The target is a bacterial HicB-like antitoxin of toxin-antitoxin system domain-containing protein.

Target sequence: MEQGQIAFTAVYLKSESGYIGFVEELPGVNSSGRTLEEARATLQKLAAVVFDEERRESEELIAGKEVVRESFRVPIPRG

Starting antibody Fv, with heavy and light chains each numbered sequentially: VH: EVQLQQSGAELVRPGALVKLSCKASGFNISTMIMHWVKQRPEQGLEWIGWILFAVDLEIYDPRFRGKASITADTSSNTAYLQLSSLTSEDAAVYYCATQGLSPKHNQMYWGQGTTLTVSA VL: DIQMTQSPSSLFASLGGKVTITCKASQDIRNLLAWFQHKPGKGPRLLIHYASKLAPGIPSRFSGSGSGRDYSFSISNLEPEDIATYYCLQQFSYSTFGGGTKLEIK

This is the structural model for those sequences.
Amino acid sequence: MEQGQIAFTAVYLKSESGYIGFVEELPGVNSSGRTLEEARATLQKLAAVVFDEERRESEELIAGKEVVRESFRVPIPRG
Amino acid sequence: EVQLQQSGAELVRPGALVKLSCKASGFNISTMIMHWVKQRPEQGLEWIGWILFAVDLEIYDPRFRGKASITADTSSNTAYLQLSSLTSEDAAVYYCATQGLSPKHNQMYWGQGTTLTVSA
Amino acid sequence: DIQMTQSPSSLFASLGGKVTITCKASQDIRNLLAWFQHKPGKGPRLLIHYASKLAPGIPSRFSGSGSGRDYSFSISNLEPEDIATYYCLQQFSYSTFGGGTKLEIK
């Protein structure tokens, strides 16, 4: 299983101390930084680690079990 | 069983430097967030910062930048809090805590606390 | 950066009663709010995370609610072991504890 990229939506809010970054699609994945660049870099690292951990846990859950895998795409609701 | 064992009480002089330790068992600290928290007598809890060793991240509350340095030693499974230029304002109980990265493992386990006394 | 205003700072209540504690954030924190119990000589104990989710092993008489900037925490059927100081913690931008609420039971 080769590593790929998944598209997420990052939002950066300006704050008194710099920027707050968060991923709209990943609850609880947030960063703080003195600059936009710092907040972005931290957010990317955290998002990657959280996603990898969720994938690892999923593979652990299904290890040795008969499963069906598929790719599916979900249209994003307007709003 | 997840456990965090903190180092014993410290008595230090103003201007000195101290390094507090937090040894983990039952999990690997390199892939967990390790927090440090300060509590002064008669006062609430203050978050200092955290380390995530696996991706070389350390995040500090702005009030603790220049005062605190958080590190980890994965070979001994121990996190550290270093405090520099100690003053009476640094006298407190210091807690370490671990936190998982996954939303479904969002439990926090806390150490017993380390009392730091600063005396002239 | 984010201020957390926790109210009240202290409470007196009766055994078997109910208390409610609130925390207000200076901005929307996207439900990234936890509640902790802290007793002297011990590390804090997580009760509620993500505003309303009960931590493992915590009795259902503890509850949390709220969203945006406004969050509430309640303890029903108060027991003697509930004597403690309670804190909220936001983790949206850095981490910030509320000022704490000291609960006394008569």

The structures and binding effects described here, however plausible, are computed predictions and have not been measured.

The first candidate is heavy L57->F/heavy L101->R/light Y94->F. Heavy L57 rests on target helix residues T42, K45 and L46, and heavy L101 on target V49, while light Y94 lies against target S32 with a backbone hydrogen bond. Per the model, these mutations probably lower affinity sharply, and the starting design remains the baseline. No reliable pose emerges. A charge beside the hydrophobic V49 may be costly, but any of the three could be responsible.

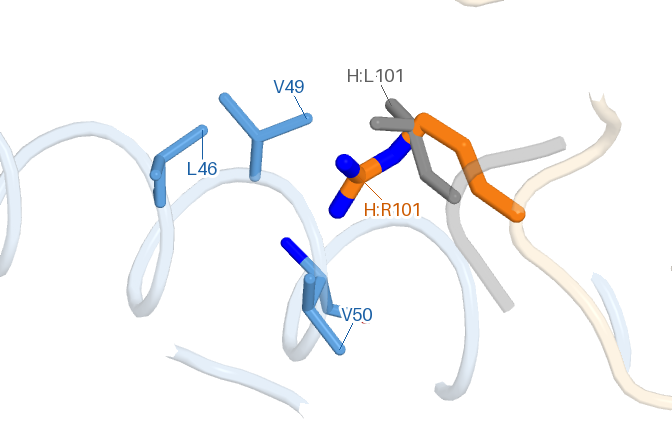
Heavy L101->R, overlaid on the earlier pose near target L46, V49 and V50, with the old side chain gray, the new one orange and the target blue. Throughout, dashed lines are the polar contacts of just the one model drawn; the discussion ignores those that don't recur across predictions.

In heavy S30->R/P103->L, the serine has no steady target contact, and the CDR-H3 proline grazes target V50 and E54. With the pair introduced, predicted affinity holds steady and the baseline stands. The arginine finds no partner. The leucine packs against V50 and forms a backbone hydrogen bond to E54, but light F92 loses target L13, which may offset the gain.

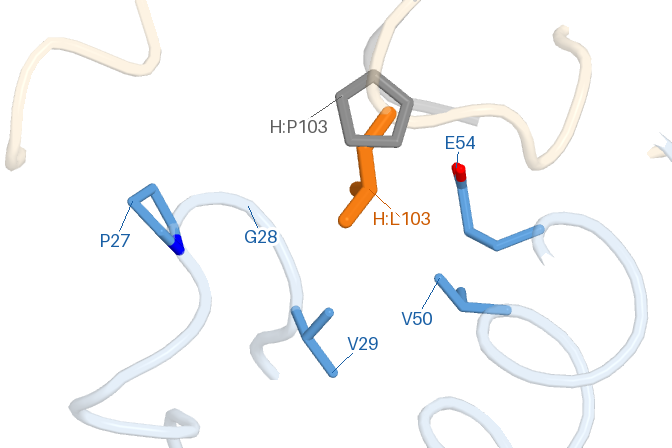
Heavy P103->L beside target G28, V29, V50 and E54.

Heavy S102->Y/heavy K104->N/light F92->V alters a hydrogen bond partner of target E54, a lysine salt-bridged to target E54 and E57, and a ring lying on target L13, I20 and F22. This binder is predicted to be far looser than the baseline and is dropped. It cannot be placed with confidence. Removing a complementary charge while shrinking a hydrophobic anchor plausibly weakens two separate patches.

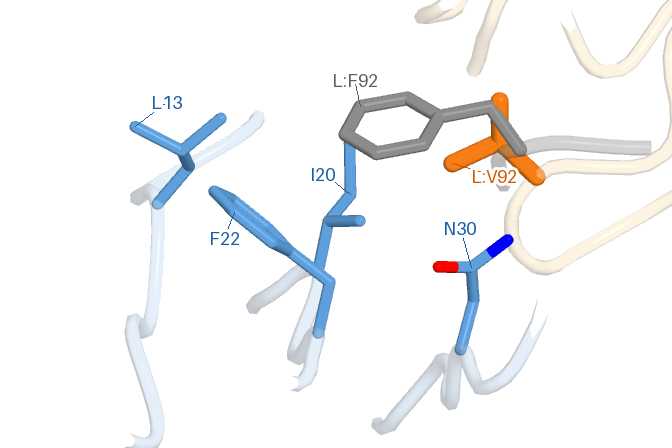
Light F92->V, overlaid on the earlier pose near target L13, I20, F22 and N30.

Heavy L101->F/S102->L/P103->L replaces consecutive CDR-H3 residues that respectively touch target V49, hydrogen-bond to target E54 and graze target V50 and E54. The model suggests that affinity is probably unaltered, so the baseline stays. Heavy F101 spreads over target V49, V50 and E53, heavy L102 reaches target G28 and V29, and heavy L103 meets target L26 and E54. However, heavy W50 leaves target L46 and hydrogen bonds to the glutamates disappear, so the bulk seems only to trade contacts.

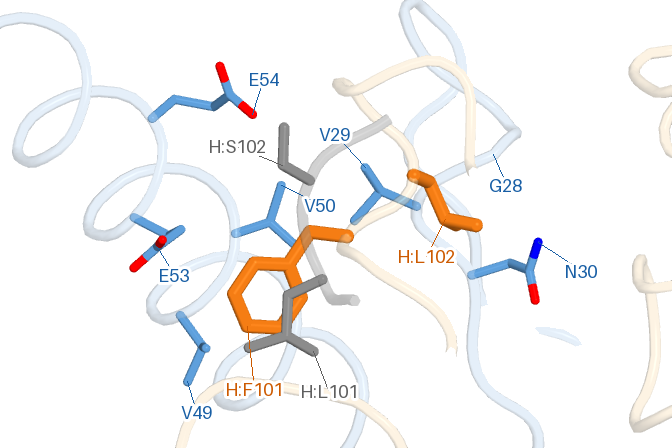
Heavy L101->F/S102->L among target G28, V29, V49, V50, E53 and E54.

Heavy K104->R/H105->K concerns the acidic end of the target helix, where the lysine pairs with E54 and E57 and the histidine hydrogen-bonds to E57. With these mutations, predicted affinity rises, and the candidate becomes the baseline. Heavy R104 keeps both salt bridges, and heavy K105 adds one to E57. Lysine is more reliably charged than histidine and arginine offers more hydrogen bond donors, so either could suit these carboxylates.

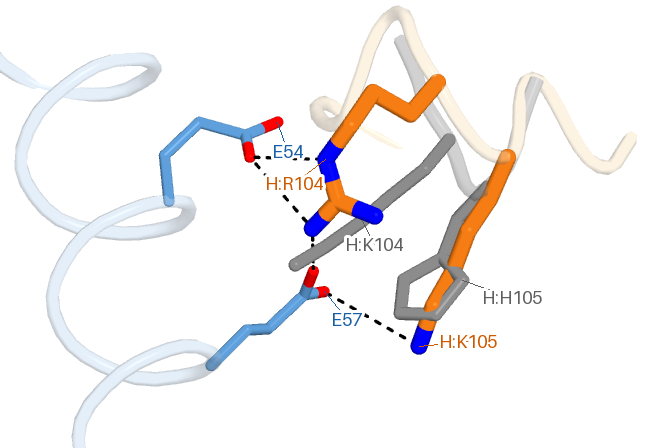
Heavy K104->R/H105->K facing target E54 and E57.

Next comes heavy S30->R/V55->I/P103->L. The serine is still unengaged, the proline now rests on target V50, and the CDR-H2 valine touches target K45 and V49, with a backbone hydrogen bond to K45. The binder is computed to be tighter than the baseline, and all three mutations are carried forward. Heavy R30 stays free, and heavy I55 keeps the packing without the hydrogen bond. Heavy L103 covers target G28, V50 and E54 and bonds to E54 through the backbone. Heavy S102 switches to target E57 and heavy R104 reaches target S58, while heavy K105 loses its salt bridge. Since the mutations at heavy 30 and 103 were neutral earlier, the gain may depend on the isoleucine or on the newly basic loop.

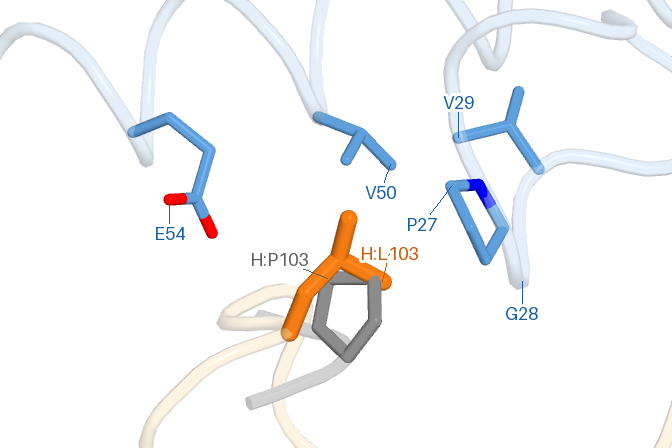
Heavy P103->L beside target P27, G28, V29, V50 and E54.

Light L32->I/F92->L/Y94->H changes the leucine on target G28, the phenylalanine on target L13, I20 and F22, and the tyrosine on target S32. According to the model, affinity probably falls steeply, and the candidate is discarded. Light I32 only brushes target N30, light L92 touches target I20 and N30 but misses L13 and F22, and light H94 hardly reaches S32. Reduced coverage of the target strands is a likely cause, though the mutations cannot be separated.

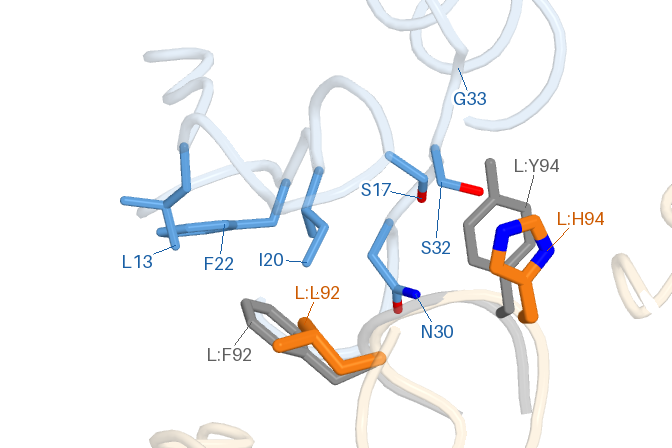
Light F92->L/Y94->H near target L13, I20, F22, N30 and S32.

Light L32->N changes only the CDR-L1 leucine that lies against target G28. With it in place, predicted affinity rises, giving a new baseline. The asparagine hydrogen-bonds to target N30, light F92 exchanges its backbone bond to N30 for packing, and heavy I55 recovers the bond to target K45. A compact, neutral amide seems to match this polar site better than a hydrocarbon does.

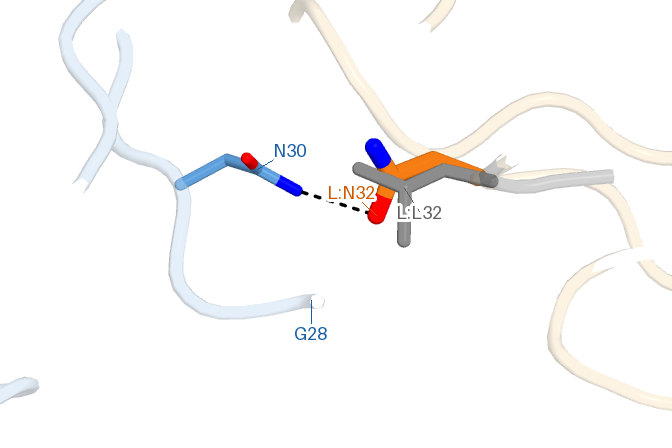
Light L32->N next to target G28 and N30.

In heavy L101->R/light Y94->N, the leucine being replaced sits on target V49 and E53, and the tyrosine on target S32. The prediction is a much looser binder, so the baseline is kept. Heavy R101 touches target V50 without forming a salt bridge, and light N94 hydrogen-bonds to S32 but does not pack there. Heavy W50 also loses target L46. Both sites may need nonpolar surface, although this pairing leaves their shares unresolved.

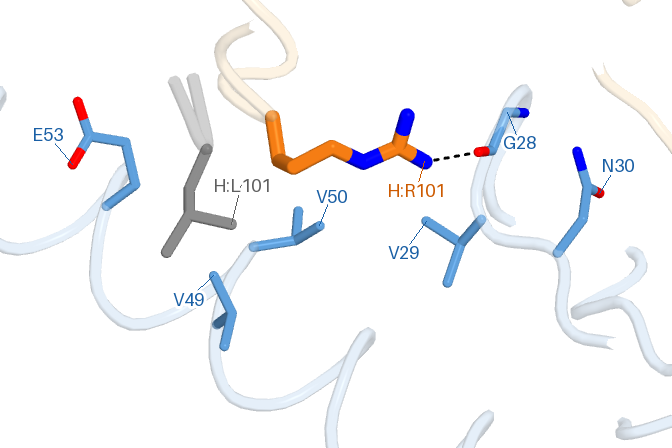
Heavy L101->R among target N30, V49, V50 and E53.

Light Q91->T replaces a CDR-L3 residue whose contact is a backbone hydrogen bond to target N30. Per the model, it probably does not alter affinity, and it is not retained. Threonine makes the same bond, as expected if the main chain does the work.

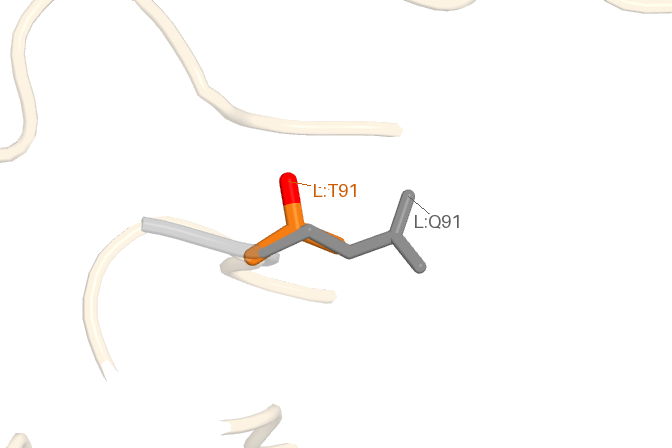
Light Q91->T, with no target residue close enough to be drawn.

Heavy T31->V/E58->T involves two residues without steady target contacts. Computed affinity stays level, as does the baseline. Heavy V31 packs on target E53, which also gains a hydrogen bond from heavy N28 and a salt bridge from heavy R30, while heavy T58 stays free. But heavy R30 nears the like-charged target R56, heavy I55 leaves target V49 and heavy L57 leaves target T42, so gains and losses may cancel.

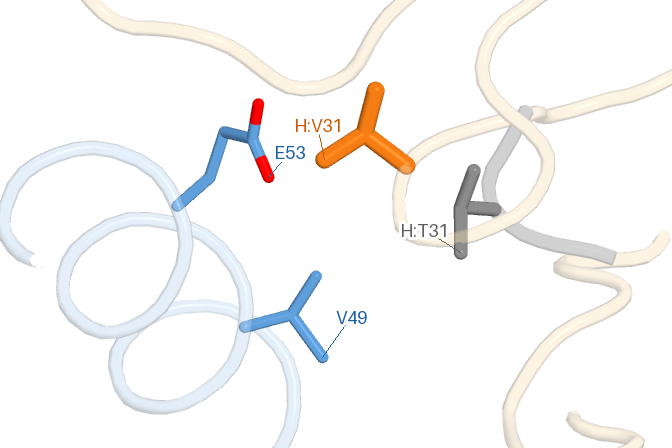
Heavy T31->V near target V49 and E53, with the old binder overlaid on the new pose.

Light N32->E exchanges the amide bonded to target N30 for a longer, acidic side chain. The binder is predicted to be looser than the baseline, and the asparagine stays. Glutamate keeps a hydrogen bond to N30, adds one to the backbone of target G28 and packs against both, so local contacts do not explain the decline. Burying an unpaired charge may be costly, and heavy I55 and R104 each lose a contact farther away.

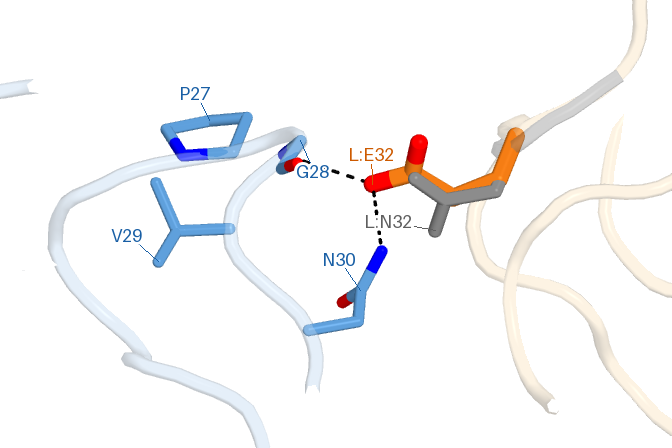
Light N32->E beside target P27, G28, V29 and N30.

Heavy L52->I/light N32->I changes a leucine that skims target L46 and V49, together with the partner of target N30. The model indicates that affinity probably drops, and neither mutation is kept. Heavy I52 skims only L46, while light I32 rests on target G28, as the original leucine did. Losing the amide's hydrogen bond is a plausible cause, though the heavy mutation may contribute.

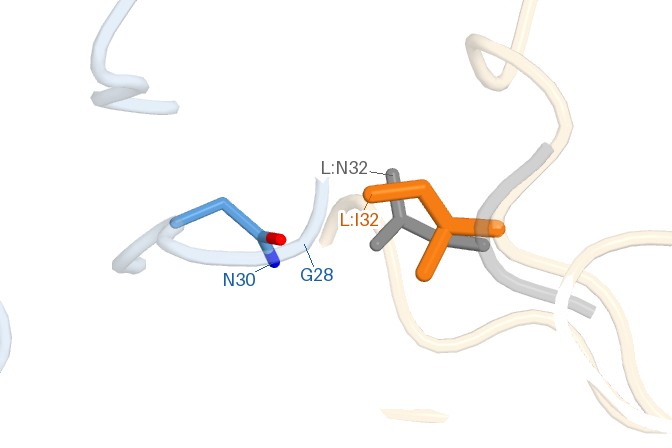
Light N32->I next to target G28 and N30.

Heavy T31->V is then tested alone, at a CDR-H1 position with no steady contact. Predicted affinity holds, leaving the baseline unchanged. This time the valine does not engage the target, which suggests that its earlier contact with target E53 depended on a shifted pose.

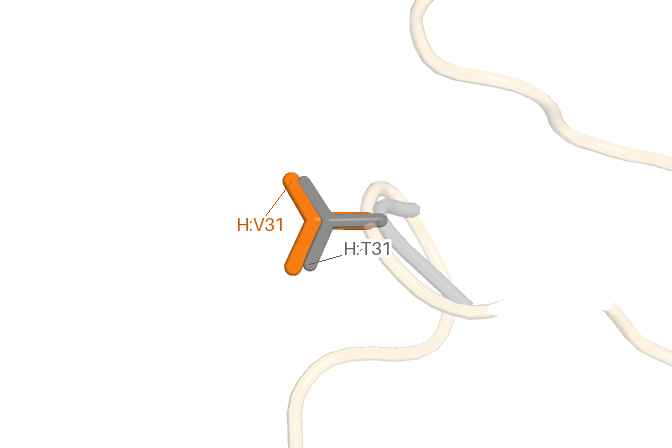
Heavy T31->V, with no target residue within drawing range.

Heavy K105->R replaces a lysine that by now only grazes target E57. The binder is predicted to be on par with the baseline, which is retained. Arginine packs against E57 and restores the salt bridge, but it also approaches target R56, whose repulsion may cancel the benefit.

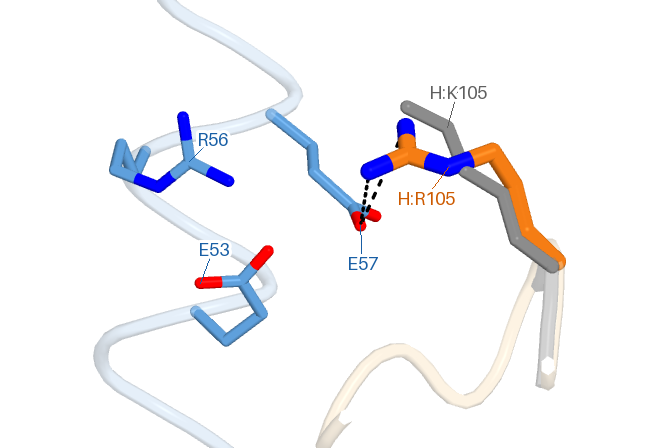
Heavy K105->R near target E53, R56 and E57.

Heavy L52->V/I55->W/L103->Y alters the slight contact with target L46 and V49, the isoleucine on target K45 and V49, and the leucine on target V29 and V50. Per the model, these mutations probably lower affinity, and they are set aside. Heavy V52 loses touch with the target, heavy W55 keeps only V49, and heavy Y103 holds target E54 but leaves both valines. The large rings may fit less well than aliphatic side chains, though neither is tested alone.

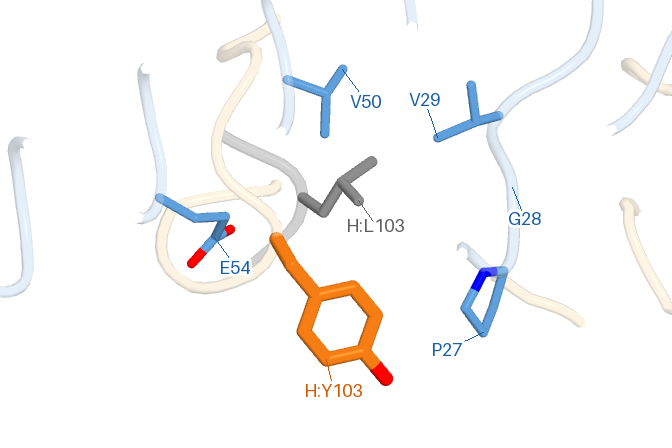
Heavy L103->Y beside target G28, V29, V50 and E54.

Heavy T31->V/heavy Q107->G/light Q91->T combines two positions lacking steady contacts with the one whose backbone bonds to target N30. With these introduced, modelled affinity is about the same, and the baseline stands. Heavy V31 and G107 remain unengaged and light T91 keeps the bond, suggesting that these side chains contribute little.

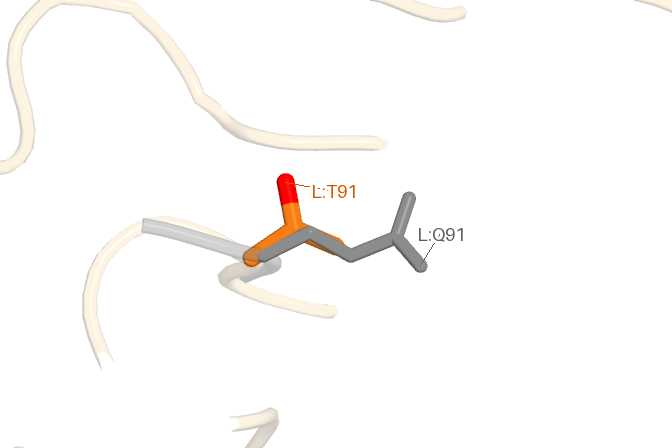
Light Q91->T, with no target residue near enough to appear.

The best design overall carries heavy S30->R/V55->I/P103->L/K104->R/H105->K and light L32->N. It is predicted to bind far more tightly than the starting design, with moderate confidence in the modelled interface.

Final sequence: VH: EVQLQQSGAELVRPGALVKLSCKASGFNIRTMIMHWVKQRPEQGLEWIGWILFAIDLEIYDPRFRGKASITADTSSNTAYLQLSSLTSEDAAVYYCATQGLSLRKNQMYWGQGTTLTVSA VL: DIQMTQSPSSLFASLGGKVTITCKASQDIRNNLAWFQHKPGKGPRLLIHYASKLAPGIPSRFSGSGSGRDYSFSISNLEPEDIATYYCLQQFSYSTFGGGTKLEIK

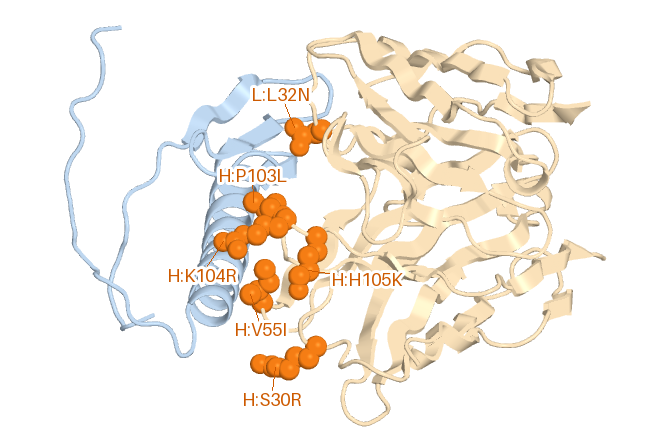
The final complex, with the target pale blue, the binder pale orange and side chains that differ from the start as orange spheres.

The predictions favor a binder that grips both the target's helix and its neighboring strands. Along the helix, target T42, K45, L46, V49 and V50 take hydrophobic partners: tryptophan at heavy 50 and aliphatic residues at heavy 55, 57, 101 and 103. Target E54 and E57 favor positive charge, supplied chiefly by heavy R104 and supported by hydrogen bonds from heavy S102 and the backbone of heavy L103. On the strands, the predictions favor light F92 over target L13, I20 and F22, light Y94 against target S32, and a small, neutral hydrogen bond partner for target N30 at light 32.

The predictions argue against glutamate or a hydrophobic residue at light 32. They also disfavor replacing light F92 or Y94, putting arginine at heavy 101, removing the charge at heavy 104 and placing large rings at heavy 55 and 103, although that evidence comes only from combined mutations. The substitutions tried at heavy 31, 58 and 107 and light 91 make little predicted difference.